How do you fit a binder to a surface where arginine and lysine sit among acidic side chains, with aromatic rings and prolines close by? Each charge placed there has several neighbours to satisfy, and burying it means stripping away water. This is the problem set by a Nudix hydrolase domain-containing protein from Micrococcales, and the binder is a nanobody.

Target sequence: MTASEQIVRTVADAPWLPPGGRAAVVRAEGVSCPEPASLVRLLVERDDAVFCVPRDGTGKRDLPTTRVEPGESGWAAARRVAGDVLGAPGDLTVVGYVRNTVRSGSGYPWPTPHAHFVVFRTGAVDVRVPGAWVPRAAPGDLVERHWWPLVG

Starting nanobody: DVQLVESGGGLVQPGGSLRLSCAASGFTFSDYFMGWFRQAPGKEREFIGAIDPYGRRTYYAVSEKGRFTISRDNSKNTLYLQMNSLRPEDTAVYYCAAVEPLDYDPRIESDYDYWGQGTLVTVSS

Structure prediction before any mutation:
């Protein structure tokens, strides 16, 4: 498979980052997991729908997500969340990532200058956790997520 | 259990000032974006403003026109909204809200995790 990367969205002065921080949303196929990997999202798809779980507090929807733990690779974190969500995790591939760029930030919890929130695709569809299949044709509030171009 | 409890609402005359507080518990306050929203009778809830975890950057809706100031005191786990030059159209229930900063946008209502019960502000002669 030929590896390719394409920046599909940029957010200057991103609101979730310290002042001057920026985010690049990168569609990537067949690439190694970017480093450092700080958070992973798992794309489980079936019949043009994506599997979503509720967030804390409000029950709002997001892809299954986990933080990458100290000493853990992005691949290991992706396998761990897949193991939590699926009966048989299948093969994992990177489909894209958000690269957050922060020059410096007192109290900022992620690596500088770069931290990556990586989206992994799985071929498996046999979910074993509560959630919902959200059709791409009727994504609701998911279109407001800056990472939606990677999966939608 | 996460709780956000607004206080400081009440009846105020046009042109007056009011300071709202939001006491937070059940989460690490200094890790969260905090926001203020309001809902007037018969209207949808609207964004007023937000403040980042360290109080360094604030966001305000264009409609507030410089009359409102958001601040926070992380040592007291408290969010504030200073409202000046109040008008009858500012009559609403005011809500505080919190969202983990990961990659969620504090200006988007649907991104918020936790909400207070609201406090009523009435601006009337």
């Amino acid at each position: 498979m030929t590896a390719s990367e394409q920046i599909v969205r940029t957010v200057a002065d991103a609101p979730w980052l310290p002042p001057g921080g920026r985010a690049a949303v990168v569609r990537a196929e067949g690439v190694s997991c970017p480093e450092p990997a700080s958070l992973v999202r798992l794309l489980v798809e079936r019949d043009d729908a994506v599997f979503c779980v509720p967030r804390d507090g409000t029950g709002k929807r997001d892809l299954p997500t986990t933080r990458v733990e100290p000493g853990e690779s992005g691949w290991a974190a992706a396998r761990r969340v897949a193991g939590d969500v699926l009966g048989a995790p299948g093969d994992l591939t990177v489909v894209g990532y958000v690269r957050n760029t922060v020059r410096s930030g007192s109290g900022y919890p992620w690596p500088t200058p770069h931290a990556h929130f990586v989206v992994f695709r799985t071929g498996a569809v046999d979910v074993r956790v509560p959630g919902a299949w959200v059709p791409r044709a009727a994504p609701g509030d998911l279109v407001e997520r800056h990472w939606w171009p990677l999966v939608g | 259990d996460v709780q956000l409890v607004e206080s400081g609402g009440g009846l105020v005359q046009p042109g007056g000032s009011l300071r709202l507080s939001c006491a937070a518990s059940g989460f690490t306050f200094s890790d969260y974006f905090m926001g203020w929203f309001r809902q007037a009778p018969g209207k949808e809830r609207e964004f007023i403003g937000a403040i980042d975890p360290y109080g360094r950057r604030t966001y305000y809706a264009v409609s507030e026109k410089g009359r409102f100031t958001i601040s926070r005191d992380n040592s007291k786990n408290t969010l504030y909204l200073q409202m000046n030059s109040l008008r009858p159209e500012d009559t609403a229930v005011y809500y505080c809200a919190a969202v983990e900063p990961l990659d969620y946008d504090p200006r988007i209502e649907s991104d918020y995790d936790y909400w207070g019960q609201g406090t009523l502000v009435t601006v009337s002669s």

Every structure and binding outcome here comes from computation, not experiment. Residues are numbered sequentially along each chain, without an antibody numbering scheme. Each variant is built from, and compared with, the best design so far.

Q: Does changing the binder's Tyr112 to Gln improve or worsen predicted binding?

A: Neither; it looks neutral. This CDR3 tyrosine only grazes the target's Thr58 and Lys60, and glutamine likewise brushes Gly59 and Lys60. Elsewhere, binder Tyr104 stops packing against target Arg55, and binder Asp113 loses its backbone hydrogen bond to Thr58, at no evident cost. The ring at 112 seems dispensable, but the starting design stays.

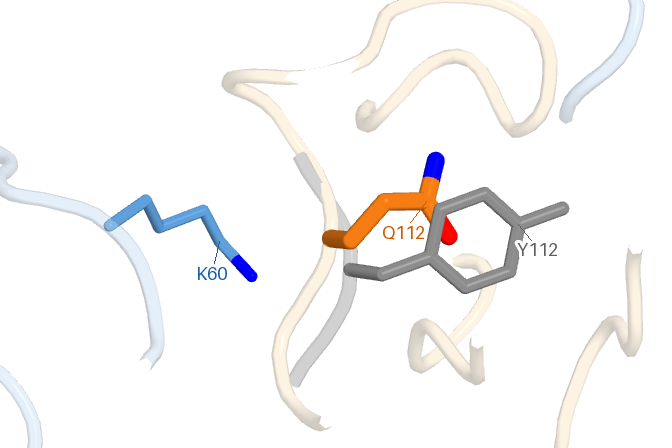
Tyr112 to Gln, with the old side chain gray, the new one orange and the target's Lys60 blue. Only one of the repeated predictions is pictured each time, with dashes for its possible hydrogen bonds; only those that persist from model to model count as bonds in the text.

Q: Is predicted binding lost with Asp103 to Val in the binder's CDR3?

A: Yes, it declines sharply. The aspartate lies against the target's Trp16, Phe117 and His146, forms a salt bridge with Arg41 and hydrogen-bonds to His146. With valine, no reliable bound arrangement emerges. A hydrophobic group might look suitable among those rings, but the site probably needs the carboxylate's polar interactions.

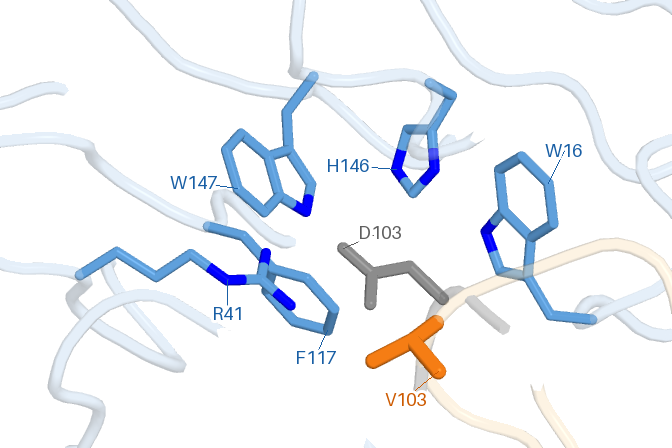
Asp103 to Val, laid onto the earlier design's pose, with target Trp16, Arg41, Phe117 and His146.

Q: What is the predicted effect on binding of the binder's Pro106 to Ser?

A: Negative, strongly so. Pro106 in CDR3 rests against the target's Pro15, and the serine variant cannot be placed with confidence. Proline offers a nonpolar ring and restricts the backbone, so a small polar replacement may cost both packing and loop shape.

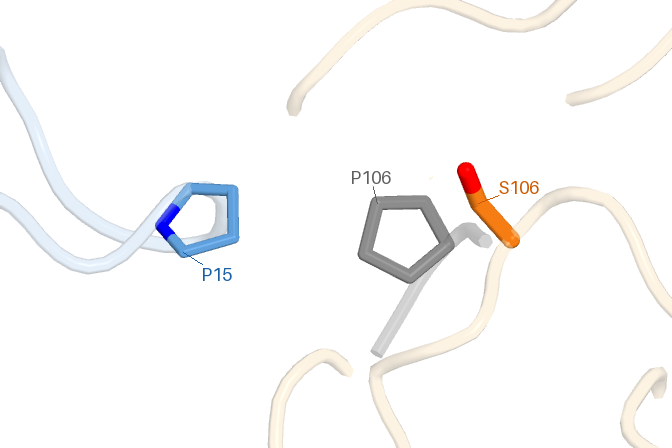
Pro106 to Ser beside the target's Pro15.

Q: Do Tyr54 to Thr and Ser110 to Trp, made together in the binder, improve or worsen modelled binding?

A: Neither; the pair looks neutral and is not kept. In CDR2, Tyr54 touches target Gly107 and hydrogen-bonds to its backbone, whereas threonine hardly reaches Ser106. In CDR3, Ser110 trades its hydrogen bond to target Glu144 for tryptophan packing against Lys60, Asp141 and Glu144. A gain may offset a loss, or both positions may simply be tolerant.

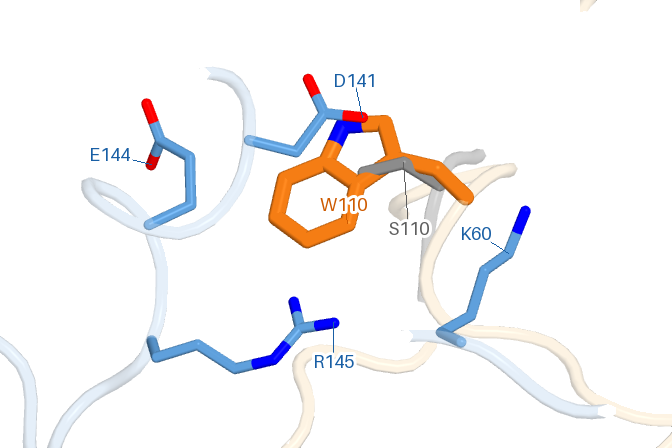
Ser110 to Trp with target Lys60, Asp141, Glu144 and Arg145.

Q: Is binding expected to be lost with the binder's Tyr104 to Phe and Tyr114 to Gly?

A: Yes, it is expected to fall steeply. Both residues belong to CDR3. Tyr104 lies against target Arg55 and Arg145 and hydrogen-bonds to Asp62, while Tyr114 covers target Gly57. Phenylalanine lacks the hydroxyl, glycine lacks a side chain altogether, and no dependable complex results. Either substitution could be responsible.

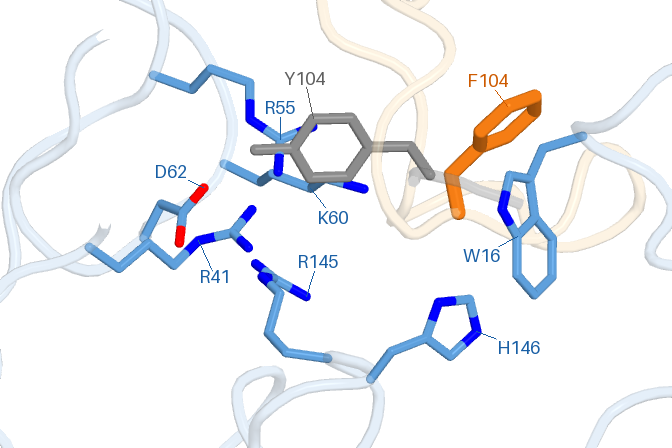
Tyr104 to Phe among target residues including Arg55, Asp62 and Arg145.

Q: What does the binder's Asp103 to Asn do to predicted binding?

A: The effect is negative, and large. Asparagine keeps roughly the size of aspartate and can still hydrogen-bond, yet the model finds no convincing way to seat the binder. Together with the valine result, this suggests that the negative charge facing target Arg41 is what matters, and that shape alone is insufficient.

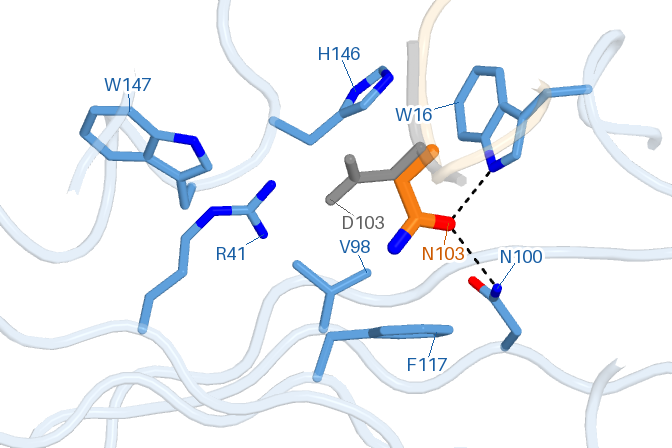
Asp103 to Asn with target residues including Trp16, Arg41, Phe117 and His146.

Q: Can you tell whether the binder's Asp103 to Gln with Tyr104 to Thr improves or worsens predicted binding?

A: It worsens it greatly. Glutamine cannot form the salt bridge to target Arg41, and threonine has neither tyrosine's broad face for Arg55 and Arg145 nor its reach toward Asp62. The bound geometry becomes uncertain. The earlier substitutions at 103 suggest that losing the charge would be enough, so threonine's share is unknown.

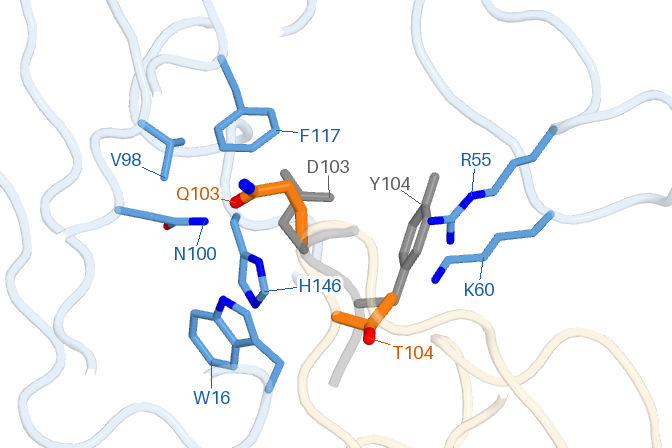
Asp103 to Gln and Tyr104 to Thr, with target residues including Trp16, Arg55, Phe117 and His146.

Q: Is modelled binding lost with the binder's Val99 to Leu and Arg107 to Thr?

A: No, it is predicted to improve, and this becomes the best design so far. Both CDR3 positions are marginal to the interface. Val99 skims target Arg55 and leucine skims Lys60; Arg107 grazes target Pro15 and threonine makes no lasting contact. Binder Phe33 also loses its packing with Pro15, and Ser110 its hydrogen bond to target Glu144. These contacts do not explain the gain, and neither substitution can be credited alone.

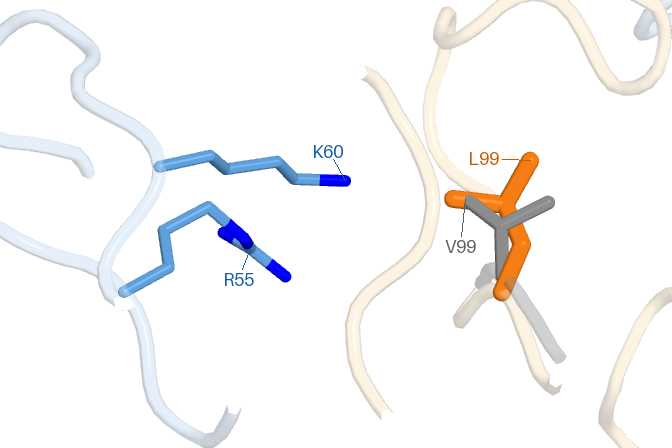
Val99 to Leu near the target's Arg55 and Lys60.

Q: What is the effect of the binder's Asp111 to Gln on computed binding?

A: Positive, by a wide margin, and Gln111 is carried forward with Leu99 and Thr107. This CDR3 position keeps its backbone hydrogen bond to target Lys60 but gives up a salt bridge with Arg145, which now pairs with binder Asp103. Binder Asp105 gains packing against target Trp16, and Ser110 against Asp141. Meanwhile, binder Glu100 loses its salt bridge to Arg67, and Tyr104 its packing with Arg55.

Why might removing a salt bridge help? In the starting model, Asp111 also sits near the target's negatively charged Glu144. A neutral amide plausibly relieves that repulsion while freeing Arg145 for another partner.

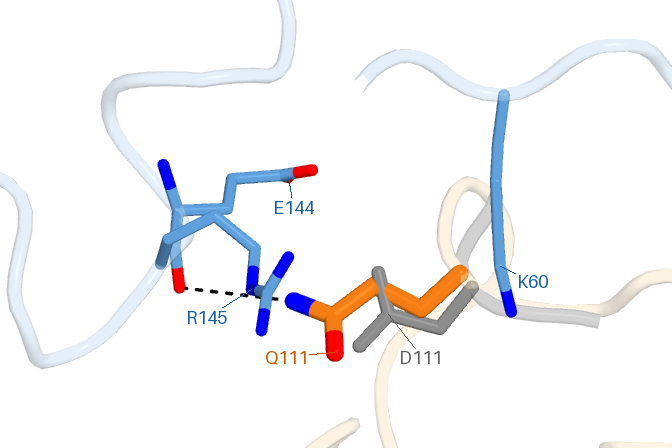
Asp111 to Gln with target Lys60, Glu144 and Arg145.

Q: Do the binder's Arg57 to Leu and Tyr112 to Arg together improve or worsen predicted binding?

A: They worsen it severely. Arg57 in CDR2 hydrogen-bonds to the target backbone at Asp13, Ala14 and Leu17, forms a salt bridge with Asp13 and leans on Pro19. Leucine's side chain can supply none of those polar links. Tyr112 contributes a backbone hydrogen bond to target Thr58. The variant has no trustworthy placement. Since position 112 earlier tolerates glutamine, losing Arg57 is the likelier cause, although a new positive charge near target Lys60 could also hurt.

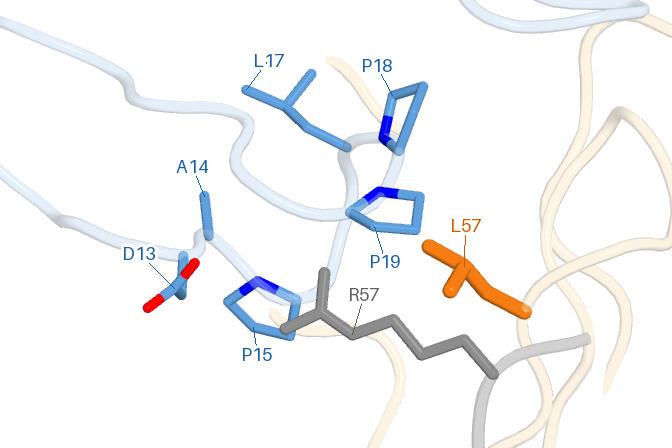
Arg57 to Leu beside target residues including Asp13, Ala14, Leu17 and Pro19.

Q: Is predicted binding lost when the binder's Asp105 changes to Leu?

A: Yes, it drops a long way. Asp105 in CDR3 contacts target Pro15 and Trp16, while leucine keeps only Pro15. Binder Phe33 shifts from Trp16 to Pro15, Tyr54 loses its packing with target Gly107, and Tyr59 loses its hydrogen bond to the Pro15 backbone. Binder Asp103 regains a backbone hydrogen bond to His146 and Tyr104 its packing with Arg55, evidently without compensating. Leucine appears to disturb how all three loops sit.

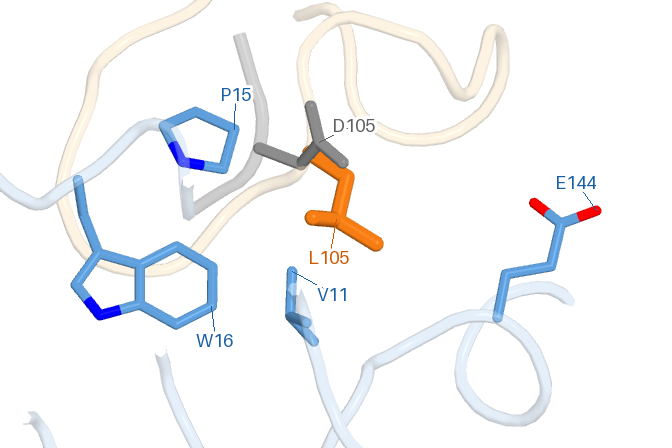
Asp105 to Leu with target Val11, Pro15, Trp16 and Glu144.

Q: What verdict describes the predicted effect on binding of the binder's Tyr104 to Val?

A: Negative, and heavily so. In the best design so far, Tyr104 hydrogen-bonds to target Arg55 and Asp62 and nestles against Lys60 and Arg145. Valine leaves the complex poorly defined. Made alone, this substitution shows that the tyrosine matters, probably because its ring suits the long basic side chains while its hydroxyl reaches polar partners.

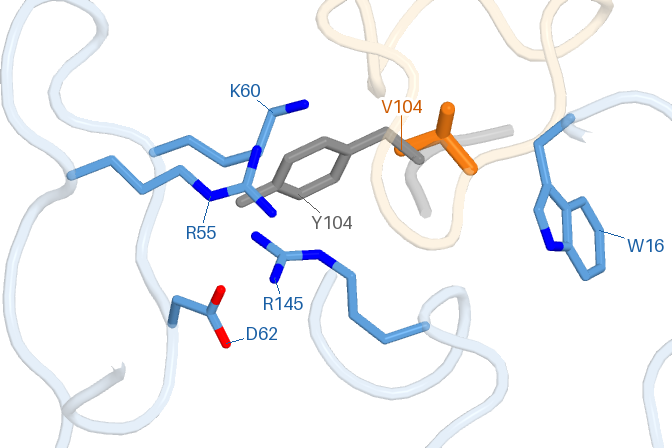
Tyr104 to Val with target Trp16, Arg55, Lys60, Asp62 and Arg145.

Q: Would the binder's Leu102 to Tyr with Tyr104 to Arg improve or worsen modelled binding?

A: It worsens it substantially. Leu102 in CDR3 makes hydrophobic contact with target Leu39 and Trp110, where tyrosine may be too bulky. Arginine at 104 would bring a positive charge among target Arg55, Lys60 and Arg145. Both explanations are plausible, but the substitutions come together and yield no reliable structure to inspect.

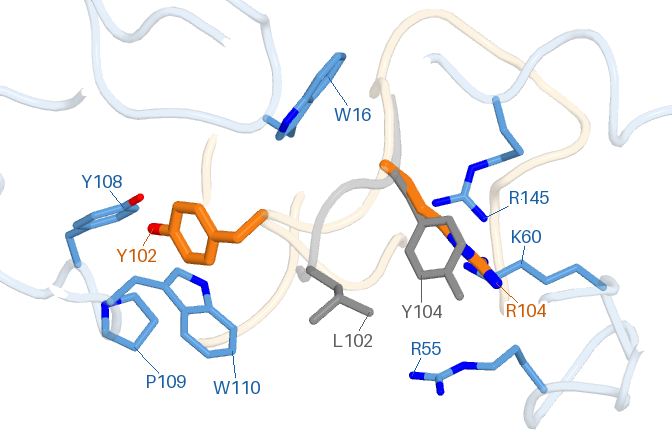
Leu102 to Tyr and Tyr104 to Arg, laid onto the earlier design's pose, with target residues including Arg55, Lys60, Trp110 and Arg145.

Q: Is computed binding lost with the binder's Arg56 to Ser and Gln111 to Asp?

A: Yes, it declines. In CDR2, Arg56 has only glancing contact with target Ser106, while serine settles against Pro19. Binder Tyr54 adds packing with target Tyr108 and Pro109. Asp111 keeps the backbone bond to Lys60 and reclaims target Arg145. Binder Asp103 loses that salt bridge, although it regains its backbone bond to His146 and is no longer close to the target's acidic Asp62. The result fits the earlier preference for glutamine at 111, but Ser56's contribution is not isolated.

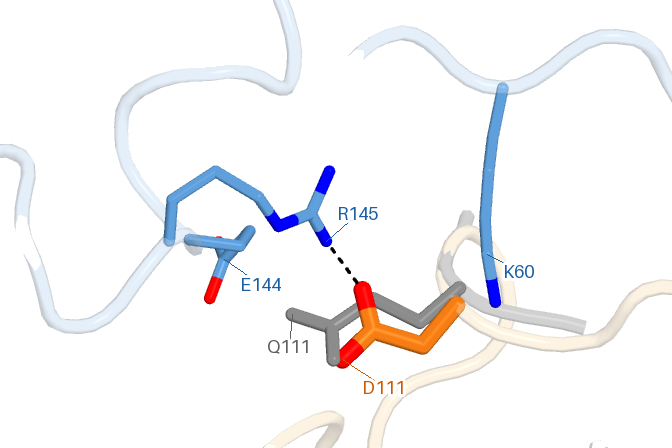
Gln111 to Asp with target Lys60, Glu144 and Arg145.

Q: What is the expected effect on binding of the binder's Glu100 to Ile and Pro106 to Phe?

A: Negative, to a large degree. Glu100 in CDR3 now forms a salt bridge with target Arg55, which isoleucine cannot do. Phenylalanine replaces the compact proline against target Pro15 with a larger ring and a freer backbone. No binding mode is confidently predicted. This agrees with the serine variant in suggesting a need for proline, though the lost charge may matter too.

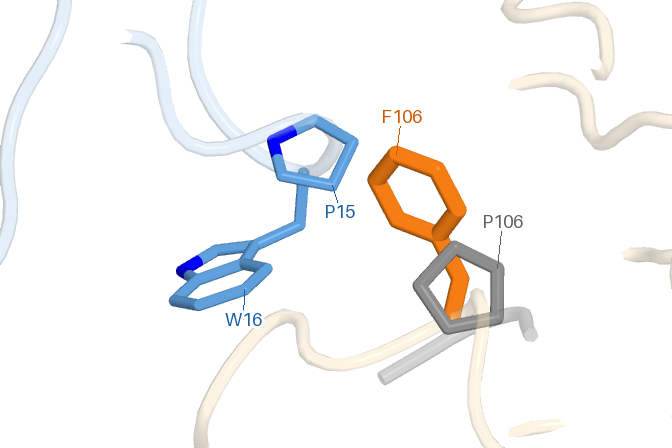
Pro106 to Phe beside the target's Pro15 and Trp16.

Q: Does the binder's Asp113 to Gln improve or worsen predicted binding?

A: It worsens it greatly. Asp113 in CDR3 forms a salt bridge with target Lys60 and a backbone-to-backbone hydrogen bond with Thr58. Glutamine could in principle keep the backbone bond, yet the binder's position becomes uncertain, pointing to a role for the charge or the shorter side chain. The same substitution thus has opposite effects at 111 and 113.

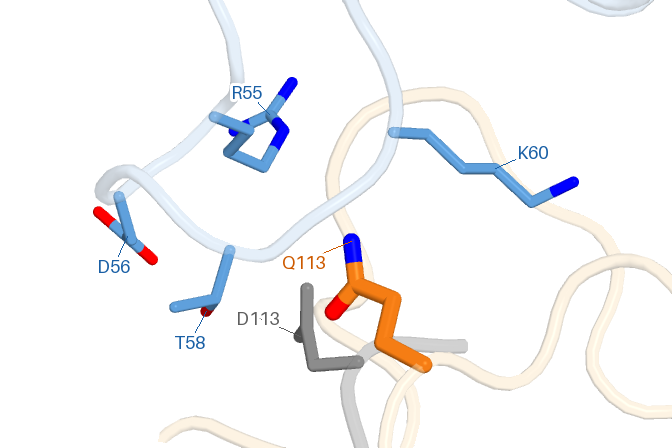
Asp113 to Gln with target Arg55, Asp56, Thr58 and Lys60.

The best design overall carries Val99 to Leu, Arg107 to Thr and Asp111 to Gln. Its interface is modelled with confidence, and its predicted binding is far better than the starting nanobody's.

Final sequence: DVQLVESGGGLVQPGGSLRLSCAASGFTFSDYFMGWFRQAPGKEREFIGAIDPYGRRTYYAVSEKGRFTISRDNSKNTLYLQMNSLRPEDTAVYYCAALEPLDYDPTIESQYDYWGQGTLVTVSS

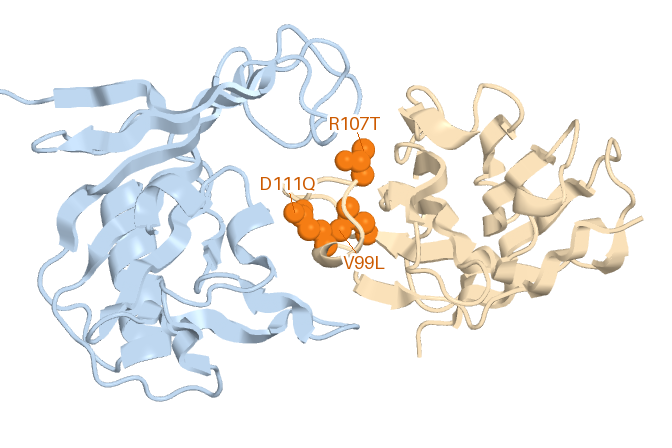
The whole final complex, with the target pale blue, the binder pale orange and side chains that differ from the start as orange spheres.

For this target, the predictions favor a CDR3 with precisely placed charges. The binder's Asp103 faces target Arg41 and Arg145, Asp113 faces Lys60, and Tyr104 supplies a ring and hydroxyl among charged neighbours. Asp105 and Pro106 fit the target's Pro15 and Trp16 patch. The predictions also support keeping binder Arg57 for backbone hydrogen bonds, Glu100 for charge pairing and Leu102 for hydrophobic packing, though that evidence comes only from paired substitutions.

At binder position 111, near target Glu144, they favor neutral glutamine over aspartate, and they favor Leu99 and Thr107 as a pair. Positions 54, 110 and 112 show some tolerance. They argue against neutralizing Asp103 or Asp113, shrinking Tyr104, putting leucine at 105 or replacing Pro106. Each acidic residue is best judged by all its neighbours, since a salt bridge alone does not show that it helps.